Engineer: The target is the putative bacterial mRNA interferase YoeB: MTNSHKWTRIAWSDYQYWCYRSRKTQIFINQLIKNAEKTPTNGLGKPEKLVGSLTGLWSRKIDTTNRLIYAVKEGHLIIISCRYHLKPRVSFMSPPRFRN

The starting nanobody, numbered sequentially along its chain, is: QVQLQESGGGLVQPGGSLRLSCAASGFTVSDYFMSWVRQAPGEGREWVSSIFGDDDDTFYAKSVKGRFTIARDNVKNTLYLLMDSLKSDDTAVYYCAKVDFRGYRPRISWGQGTQVTVSS

In silico complex, binder last:
């Protein structure tokens, strides 16, 4: 059912970085997005559901230091980031910090 | 200096309404993925809702969809959570979170939280 995508401002800036710095990486990101549109939770790039405060987001591997971060919304993907993140880890929830 | 300050919690009867606010300073809320996350006593944290992008794309946990509305006011640099039809299961400390996906790992900044208690 998912057959389109949209970009956040940060994700678009990441994508433009790749368009000018690495055509190979740009092409692979396009392949990951196309695959995620067909199968949002399975397929290319070892899709991983994020947890904790990142719940609702998915990650796919671009390379050893970069990941595609996206959300699945009715009818489309929302691309949140496509630069950096070695491996997203569950962010710990700490108690609120207090002043000394 | 990045700061997030939640307010608007309180005691409310089932079926009632509250509006939570998260005043942000040191950054512009519209540039970041912003979330509400809650933690009930004795439980882990639970994601509630997120908003991001120029189009104010919103996302909700299944447990709150249709009852809660996330919004932001870019003039006041403030994130809101409008809560309607509150249930006892909504009792929790509610945290505002800024998520920064730039850099080595996602970085999350938290507020101190505001208590919401729903009881008869």
């Amino acid at each position: 059912m998912t057959n389109s995508h949209k970009w956040t401002r940060i994700a678009w800036s990441d994508y433009q970085y790749w368009c000018y710095r690495s055509r190979k990486t740009q092409i692979f990101i396009n392949q990951l997005i196309k695959n995620a549109e067909k199968t949002p939770t399975n397929g290319l790039g070892k899709p991983e559901k994020l947890v904790g405060s990142l719940t609702g987001l998915w990650s796919r591997k671009i390379d050893t230091t970069n990941r595609l971060i996206y959300a699945v919304k009715e009818g489309h993907l929302i691309i949140i980031s496509c630069r950096y993140h070695l491996k997203p880890r569950v962010s710990f929830m700490s108690p609120p910090r207090f002043r000394n | 200096q990045v700061q997030l300050q939640e307010s608007g919690g309180g005691l409310v009867q089932p079926g009632g309404s509250l509006r939570l606010s998260c005043a942000a300073s040191g950054f512009t809320v519209s540039d970041y993925f912003m979330s509400w996350v809650r933690q009930a006593p004795g439980e882990g944290r639970e994601w509630v809702s997120s908003i991001f992008g120029d189009d104010d794309d919103t996302f909700y946990a299944k447990s709150v969809k249709g009852r809660f509305t996330i919004a932001r006011d870019n003039v006041k640099n403030t994130l809101y959570l409008l809560m309607d039809s509150l249930k006892s299961d909504d009792t929790a400390v509610y945290y505002c979170a800024k998520v920064d996906f730039r850099g080595y790992r996602p970085r999350i900044s938290w507020g101190q939280g505001t208590q919401v208690t729903v009881s008869s």

Analyst: Every structure and outcome here comes from computation, not measurement.

Engineer: The first round puts Phe33Trp, Phe59Glu and Val99Ile into the binder. What happens?

Analyst: The variant is inferior by the score, so the starting sequence remains the working design. The mutations lie in the binding loops CDR1, CDR2 and CDR3, respectively. Neither version is placed reliably on the target, so contacts cannot explain the drop.

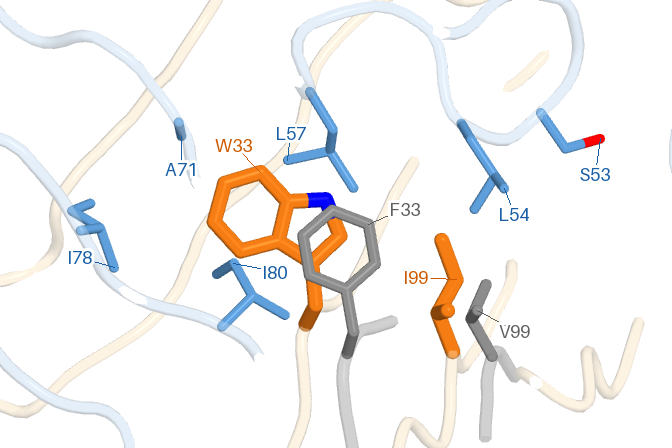
Phe33Trp and Val99Ile near target Leu54, Leu57 and Ile80, with old side chains gray, new ones orange and target residues blue. Throughout, dashed lines are the polar contacts of just the one model drawn; the description keeps to bonds found in a majority of the models.

Engineer: What about Val99Glu, Gly103Ile and Pro106Thr, all in CDR3?

Analyst: The modelled interaction gets weaker, and they are dropped. Together they add a charge and alter the loop's flexibility, but with the binding arrangement still uncertain, the cause stays open.

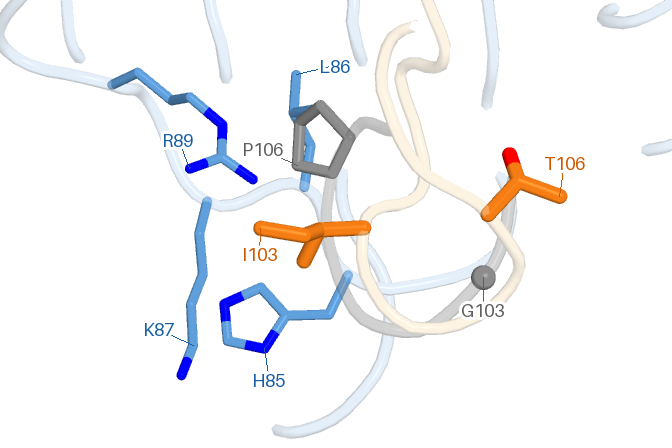
Pro106Thr and Gly103Ile near target His85, Leu86 and Lys87, with the old binder overlaid on the new pose.

Engineer: And Ile108Val alone?

Analyst: The score is essentially unchanged, so isoleucine stays. This shortens a hydrophobic CDR3 side chain by one carbon, and there is still no dependable complex to interpret.

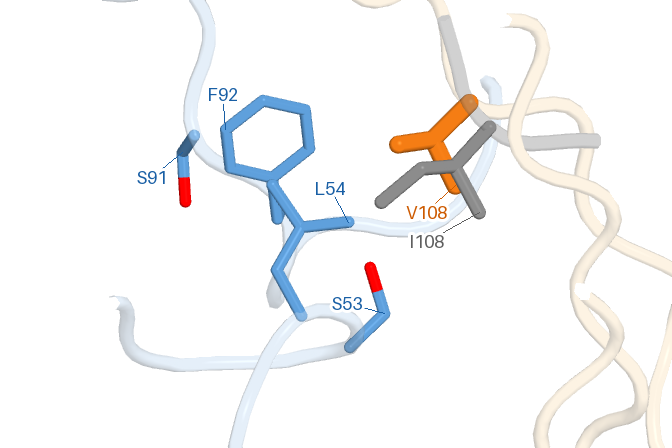
Ile108Val with target Ser53, Leu54, Ser91 and Phe92.

Engineer: How do Asp31Glu, Val99Ile and Ile108Glu fare?

Analyst: That combination is superior by the score and becomes the working design. An interface can now be read: in CDR3, Ile99 rests against target Leu54, and Glu108 hydrogen-bonds to target Ser53. Glu31 in CDR1 has no consistent partner. Matching hydrocarbon with hydrocarbon and an acceptor with serine plausibly helps, though no single mutation can take the credit.

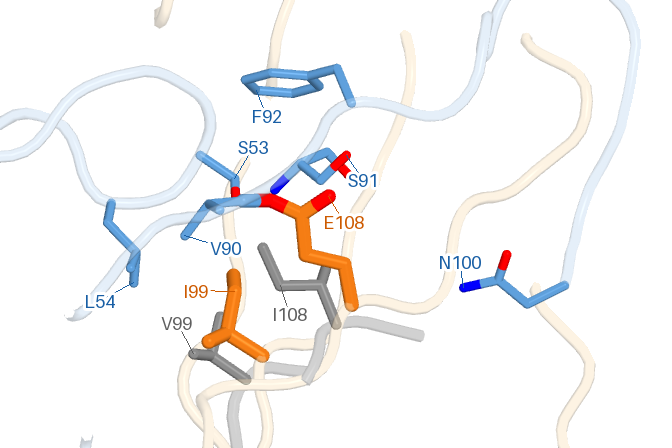
Ile108Glu and Val99Ile with target Ser53, Leu54, Ser91 and Phe92.

Engineer: From there, what does Asp55Thr do in CDR2?

Analyst: It scores about level and is not kept. Asp55 forms a salt bridge with target Lys6, whereas threonine only grazes target Lys6, Trp7 and Ile78. Binder Asp54 gains a hydrogen bond to the backbone of target Arg9, which may offset the loss.

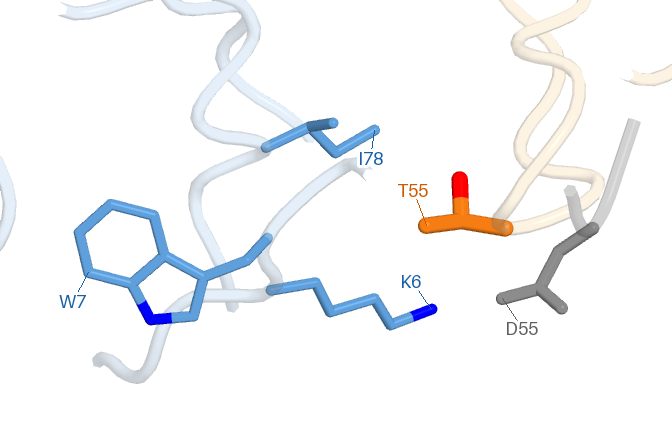
Asp55Thr with target Lys6, Trp7 and Ile78.

Engineer: And Tyr104Pro in CDR3?

Analyst: The modelled interaction holds steady, and tyrosine stays. Its packing against target Tyr84 and Leu86 disappears with proline, but the main chains still hydrogen-bond at target His85, and now at Leu86 too. The backbone may matter more here than the ring.

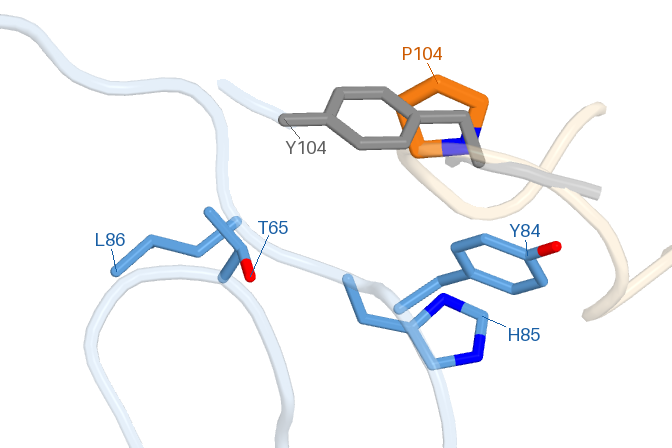
Tyr104Pro with target Tyr84, His85 and Leu86.

Engineer: What comes of Phe59Arg with Ser109Ile?

Analyst: By the score, the pair is inferior and is set aside. Phe59 in CDR2 lies against target Ala71, Lys73 and Ile78. Arginine retains only the Lys73 packing while bonding to the backbone of target Val72, and binder Thr58 loses its backbone hydrogen bond to that lysine. A positive charge may suit this patch less than a ring does. CDR3 position 109 has no lasting contact either way, but could still contribute.

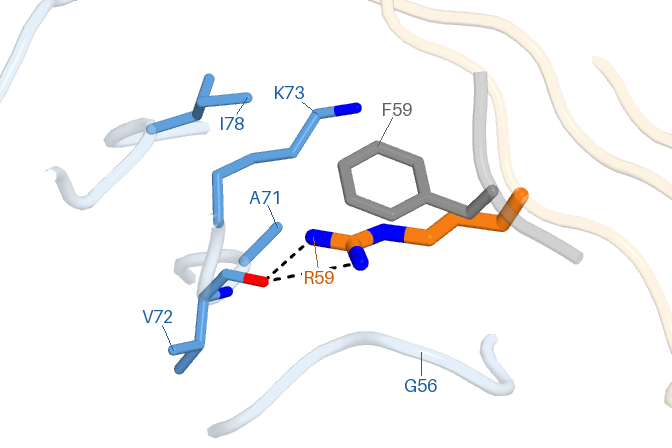
Phe59Arg with target Ala71, Val72, Lys73 and Ile78.

Engineer: What does Gly103Ala do?

Analyst: It makes no real difference to the score, so glycine remains. This CDR3 glycine brushes target Tyr84 and His85, and alanine brushes only Tyr84. Binder Trp110 picks up packing against target Phe98, without evident benefit.

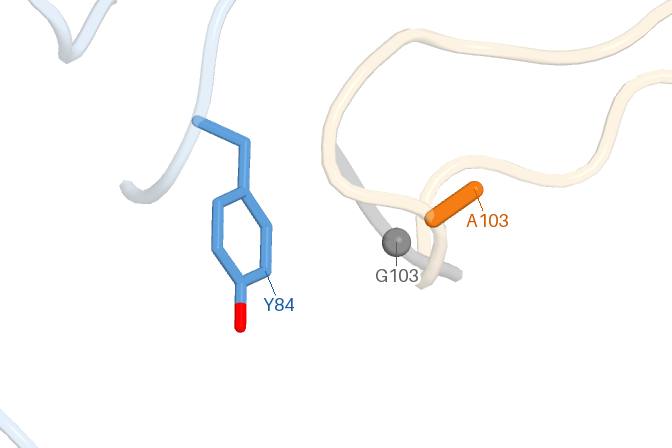
Gly103Ala beside target Tyr84.

Engineer: The next round pairs Val29Phe in CDR1 with Phe52Ile in CDR2. How does it go?

Analyst: The modelled interaction gets stronger, and both enter the working design. Position 29 has no stable target contact before or after. Ile52 meets target Ile78 and Ile80, as phenylalanine does, while binder Phe101 gains packing against target Ile69. The smaller, branched side chain may let the hydrophobic surfaces settle together, although this round cannot separate the mutations.

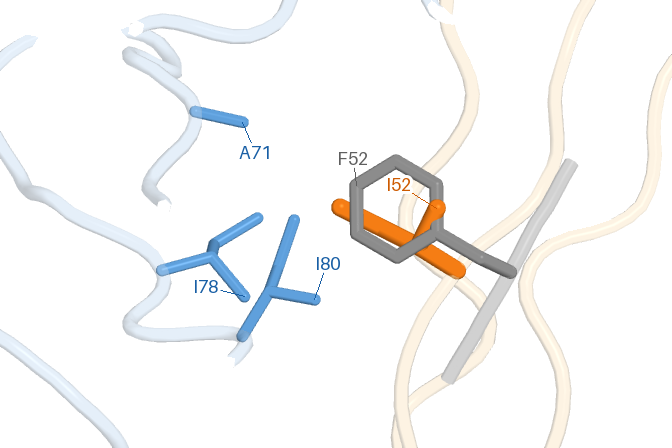
Phe52Ile with target Ala71, Ile78 and Ile80.

Engineer: What about Ser30Gly, Ile52Phe and Glu108Ile?

Analyst: They are inferior by the score, and none is kept. Phe52 reaches target Ile80 but misses Ile78. Ile108 cannot make glutamate's hydrogen bond and merely skims target Ser53 and Met93. Position 30 in CDR1 stays unengaged. Either loss could outweigh the new packing of binder Arg45 and Trp110 against target Pro95.

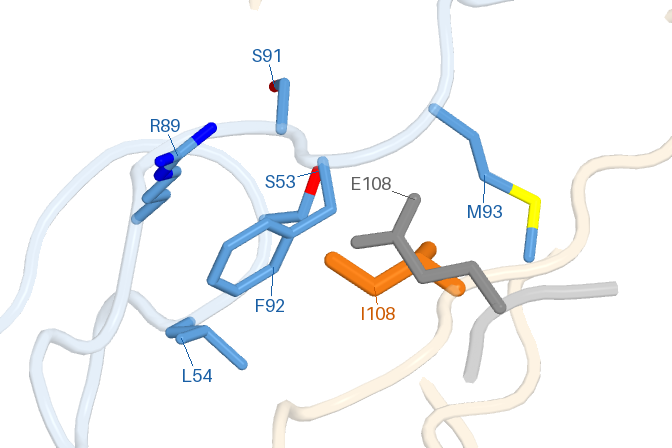
Glu108Ile with target Ser53, Ser91 and Met93.

Engineer: And Gly53Asp in the binder's CDR2?

Analyst: The modelled interaction weakens, so glycine is retained. Glycine only lightly contacts target Thr8. Aspartate forms a salt bridge with target Lys6, but binder Asp55 loses its own bridge to that lysine, and binder Trp110 comes off target Ser53. The new charge seems to displace an existing pairing.

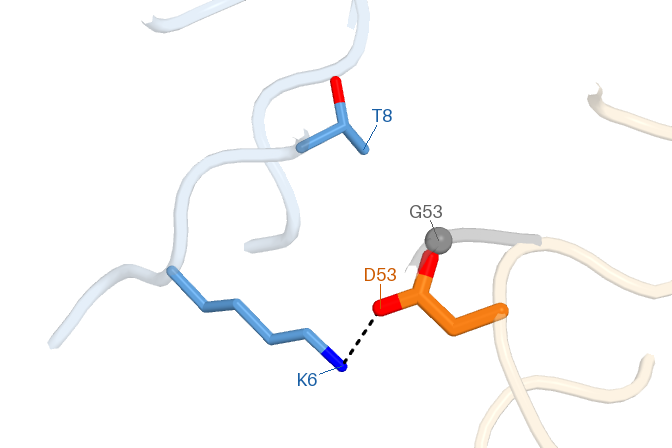
Gly53Asp with target Lys6 and Thr8.

Engineer: How about Tyr104Lys and Arg105Lys in CDR3?

Analyst: The score hardly moves, and the working design stands. Lys104 gives up target Leu86 but preserves the packing against target Tyr84 and the main-chain bond to His85, its long hydrocarbon stem perhaps standing in for the ring. Position 105 makes only glancing contact with either side chain.

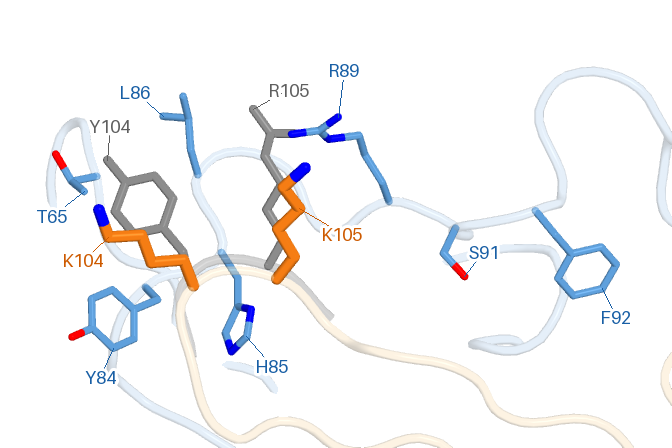
Tyr104Lys and Arg105Lys with target Tyr84, His85 and Leu86.

Engineer: What follows from Ser30Thr, Ala97Glu and Glu108Asp?

Analyst: The result is inferior by the score and is discarded. Thr30 just reaches target Arg9. In CDR3, the previously unengaged position 97 now hydrogen-bonds to target Ser53, while the shorter Asp108 loses that bond. Binder Tyr104 loses its backbone bond to target His85, Pro106 its packing there, and Trp110 its packing against target Ser53. Relocating the acid may unsettle the whole loop.

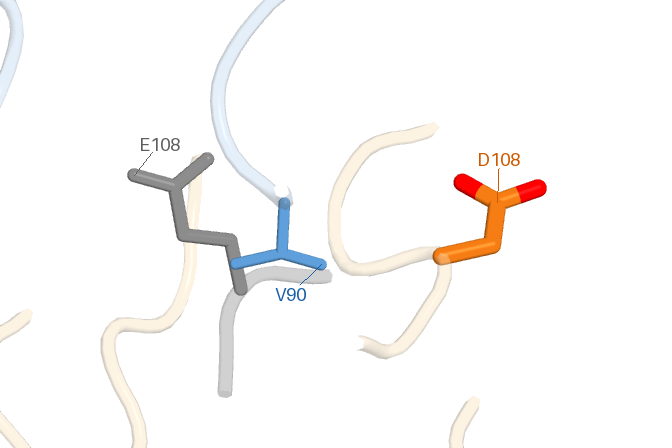
Glu108Asp near target Val90, with the old binder overlaid on the new pose.

Engineer: What does Asp55Thr do in the current working design?

Analyst: This time it is superior by the score and is carried forward. Threonine trades the salt bridge with target Lys6 for packing against it. Binder Asp54 gains packing against target Thr8 and a bond to the backbone of target Arg9. Meanwhile, binder Glu31 loses its bridge to that arginine, and binder Phe59 leaves target Ile78. Since the same mutation is neutral before Phe29 and Ile52 arrive, its benefit appears to depend on context.

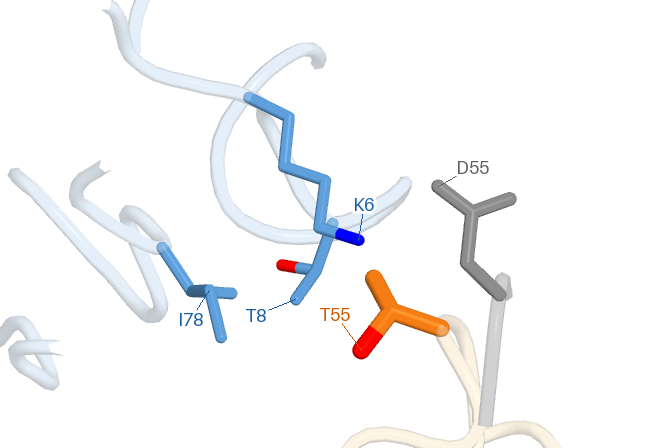
Asp55Thr with target Lys6, Thr8 and Ile78.

Engineer: And Ile52Phe by itself?

Analyst: The modelled interaction gets much weaker, so isoleucine stays. Phenylalanine again holds target Ile80 but not Ile78. Binder Phe59 takes up Ile78, yet binder Asp54 loses its salt bridge with target Arg9. This round isolates position 52 and suggests that the bulky ring disturbs how CDR2 sits.

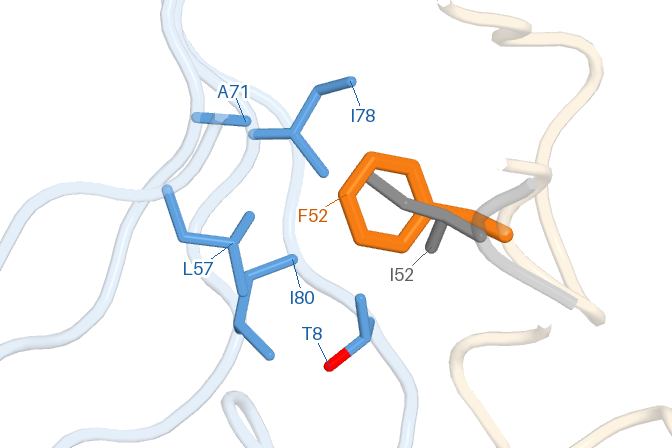
Ile52Phe with target Thr8, Ile78 and Ile80.

Engineer: How do Ser30Ala, Ser50Tyr and Ile52Gln compare?

Analyst: They are far inferior by the score and are not adopted. Ala30 lacks the hydroxyl that bonds to target Arg9, and polar Gln52 leaves target Ile78 and Ile80 for Thr8. In CDR2, Tyr50 replaces serine's faint contacts with bonds to the backbone of target Ser53 and Thr55, plus packing against Leu54. Binder Glu31 and Arg45 also gain contacts, but Ser35 loses its bond to target Ser53, and Phe101 its packing against target His85. Abandoning the hydrophobic patch is a plausible cause, though not an isolated one.

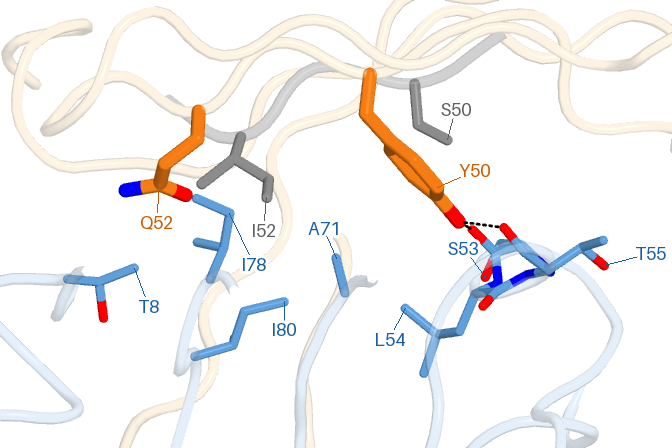
Ser50Tyr and Ile52Gln with target Thr8, Ser53, Leu54, Thr55, Ile78 and Ile80.

Engineer: What about Asp56Gly with Tyr104Lys?

Analyst: The modelled interaction is about as strong as before, and neither is kept. Position 56 in CDR2 has no regular partner in either form. Lys104 again preserves the contacts with target Tyr84 and His85. Gains elsewhere, including a salt bridge from binder Glu31 to target Arg9, bring no clear advantage.

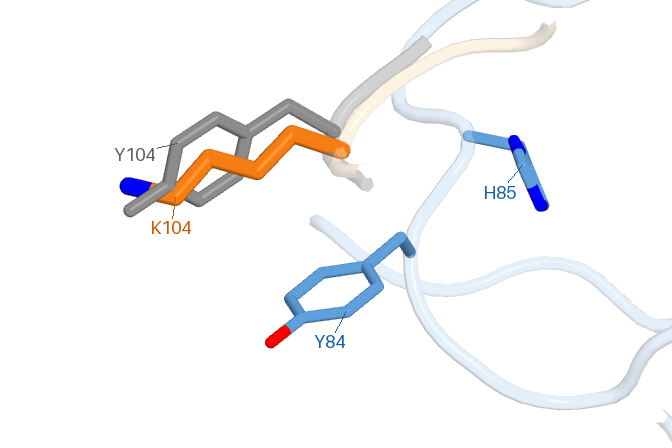
Tyr104Lys with target Tyr84 and His85.

Engineer: And Asp54Ala, Arg102Ser and Arg105Pro?

Analyst: The modelled interaction becomes far weaker, leaving the working design unchanged. Ala54 still touches target Thr8 but loses aspartate's packing, hydrogen bond and salt bridge with target Arg9. In CDR3, Ser102 scarcely reaches target Ile10, where arginine sits snugly, while Pro105 turns a light touch on target Lys87 into packing. The losses at Arg9 and Ile10 probably dominate, despite binder Glu31 bridging to Arg9, but their shares are unknown.

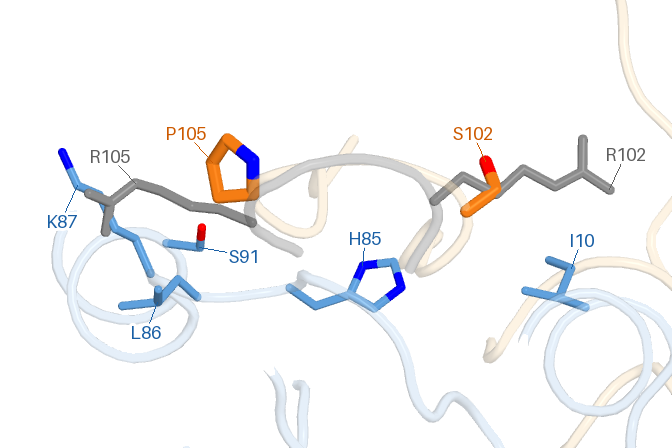
Arg105Pro and Arg102Ser with target Ile10, His85 and Lys87.

Engineer: Which design comes out best overall?

Analyst: The one carrying Val29Phe, Asp31Glu, Phe52Ile, Asp55Thr, Val99Ile and Ile108Glu. It is far superior to the start by the score, with a moderately confident predicted interface: QVQLQESGGGLVQPGGSLRLSCAASGFTFSEYFMSWVRQAPGEGREWVSSIIGDTDDTFYAKSVKGRFTIARDNVKNTLYLLMDSLKSDDTAVYYCAKIDFRGYRPRESWGQGTQVTVSS

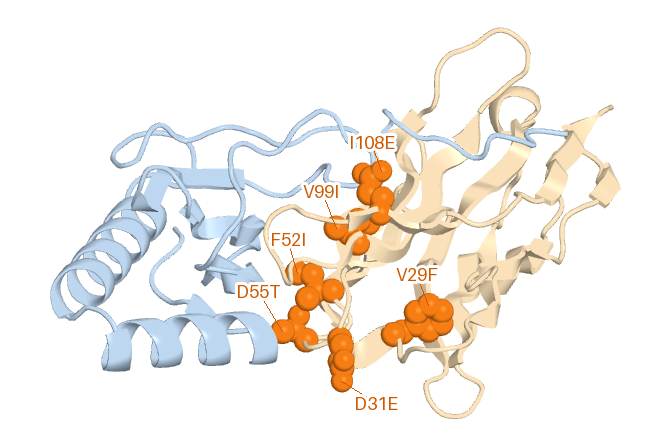
The final complex, with the target pale blue, the binder pale orange and side chains that differ from the start as orange spheres.

Engineer: So what does this target want from a binder?

Analyst: The predictions favor a closely fitted hydrophobic center with polar anchors around it. The clearest preference is for branched, aliphatic Ile52 against target Ile78 and Ile80. Binder Phe33, Ile99 and Phe101 cover target Leu54, and aromatic Phe59 lies against target Ala71 and Lys73.

Among the anchors, they favor acidic Asp54 at target Arg9 and long, acidic Glu108 at target Ser53 and Ser91, along with Arg102 reaching target Ile10, though that evidence comes from combined mutations. Thr55 helps in the later background, where binder Asp57 pairs with target Lys6. Position 104 tolerates proline or lysine, with its backbone bond to target His85 intact.

The predictions argue against phenylalanine at binder position 52 and aspartate at 53 and, less directly, against glutamine at 52, arginine at 59, or shortening or removing the acid at 108. They do not reward new contacts that come at the expense of the hydrophobic fit and its anchors.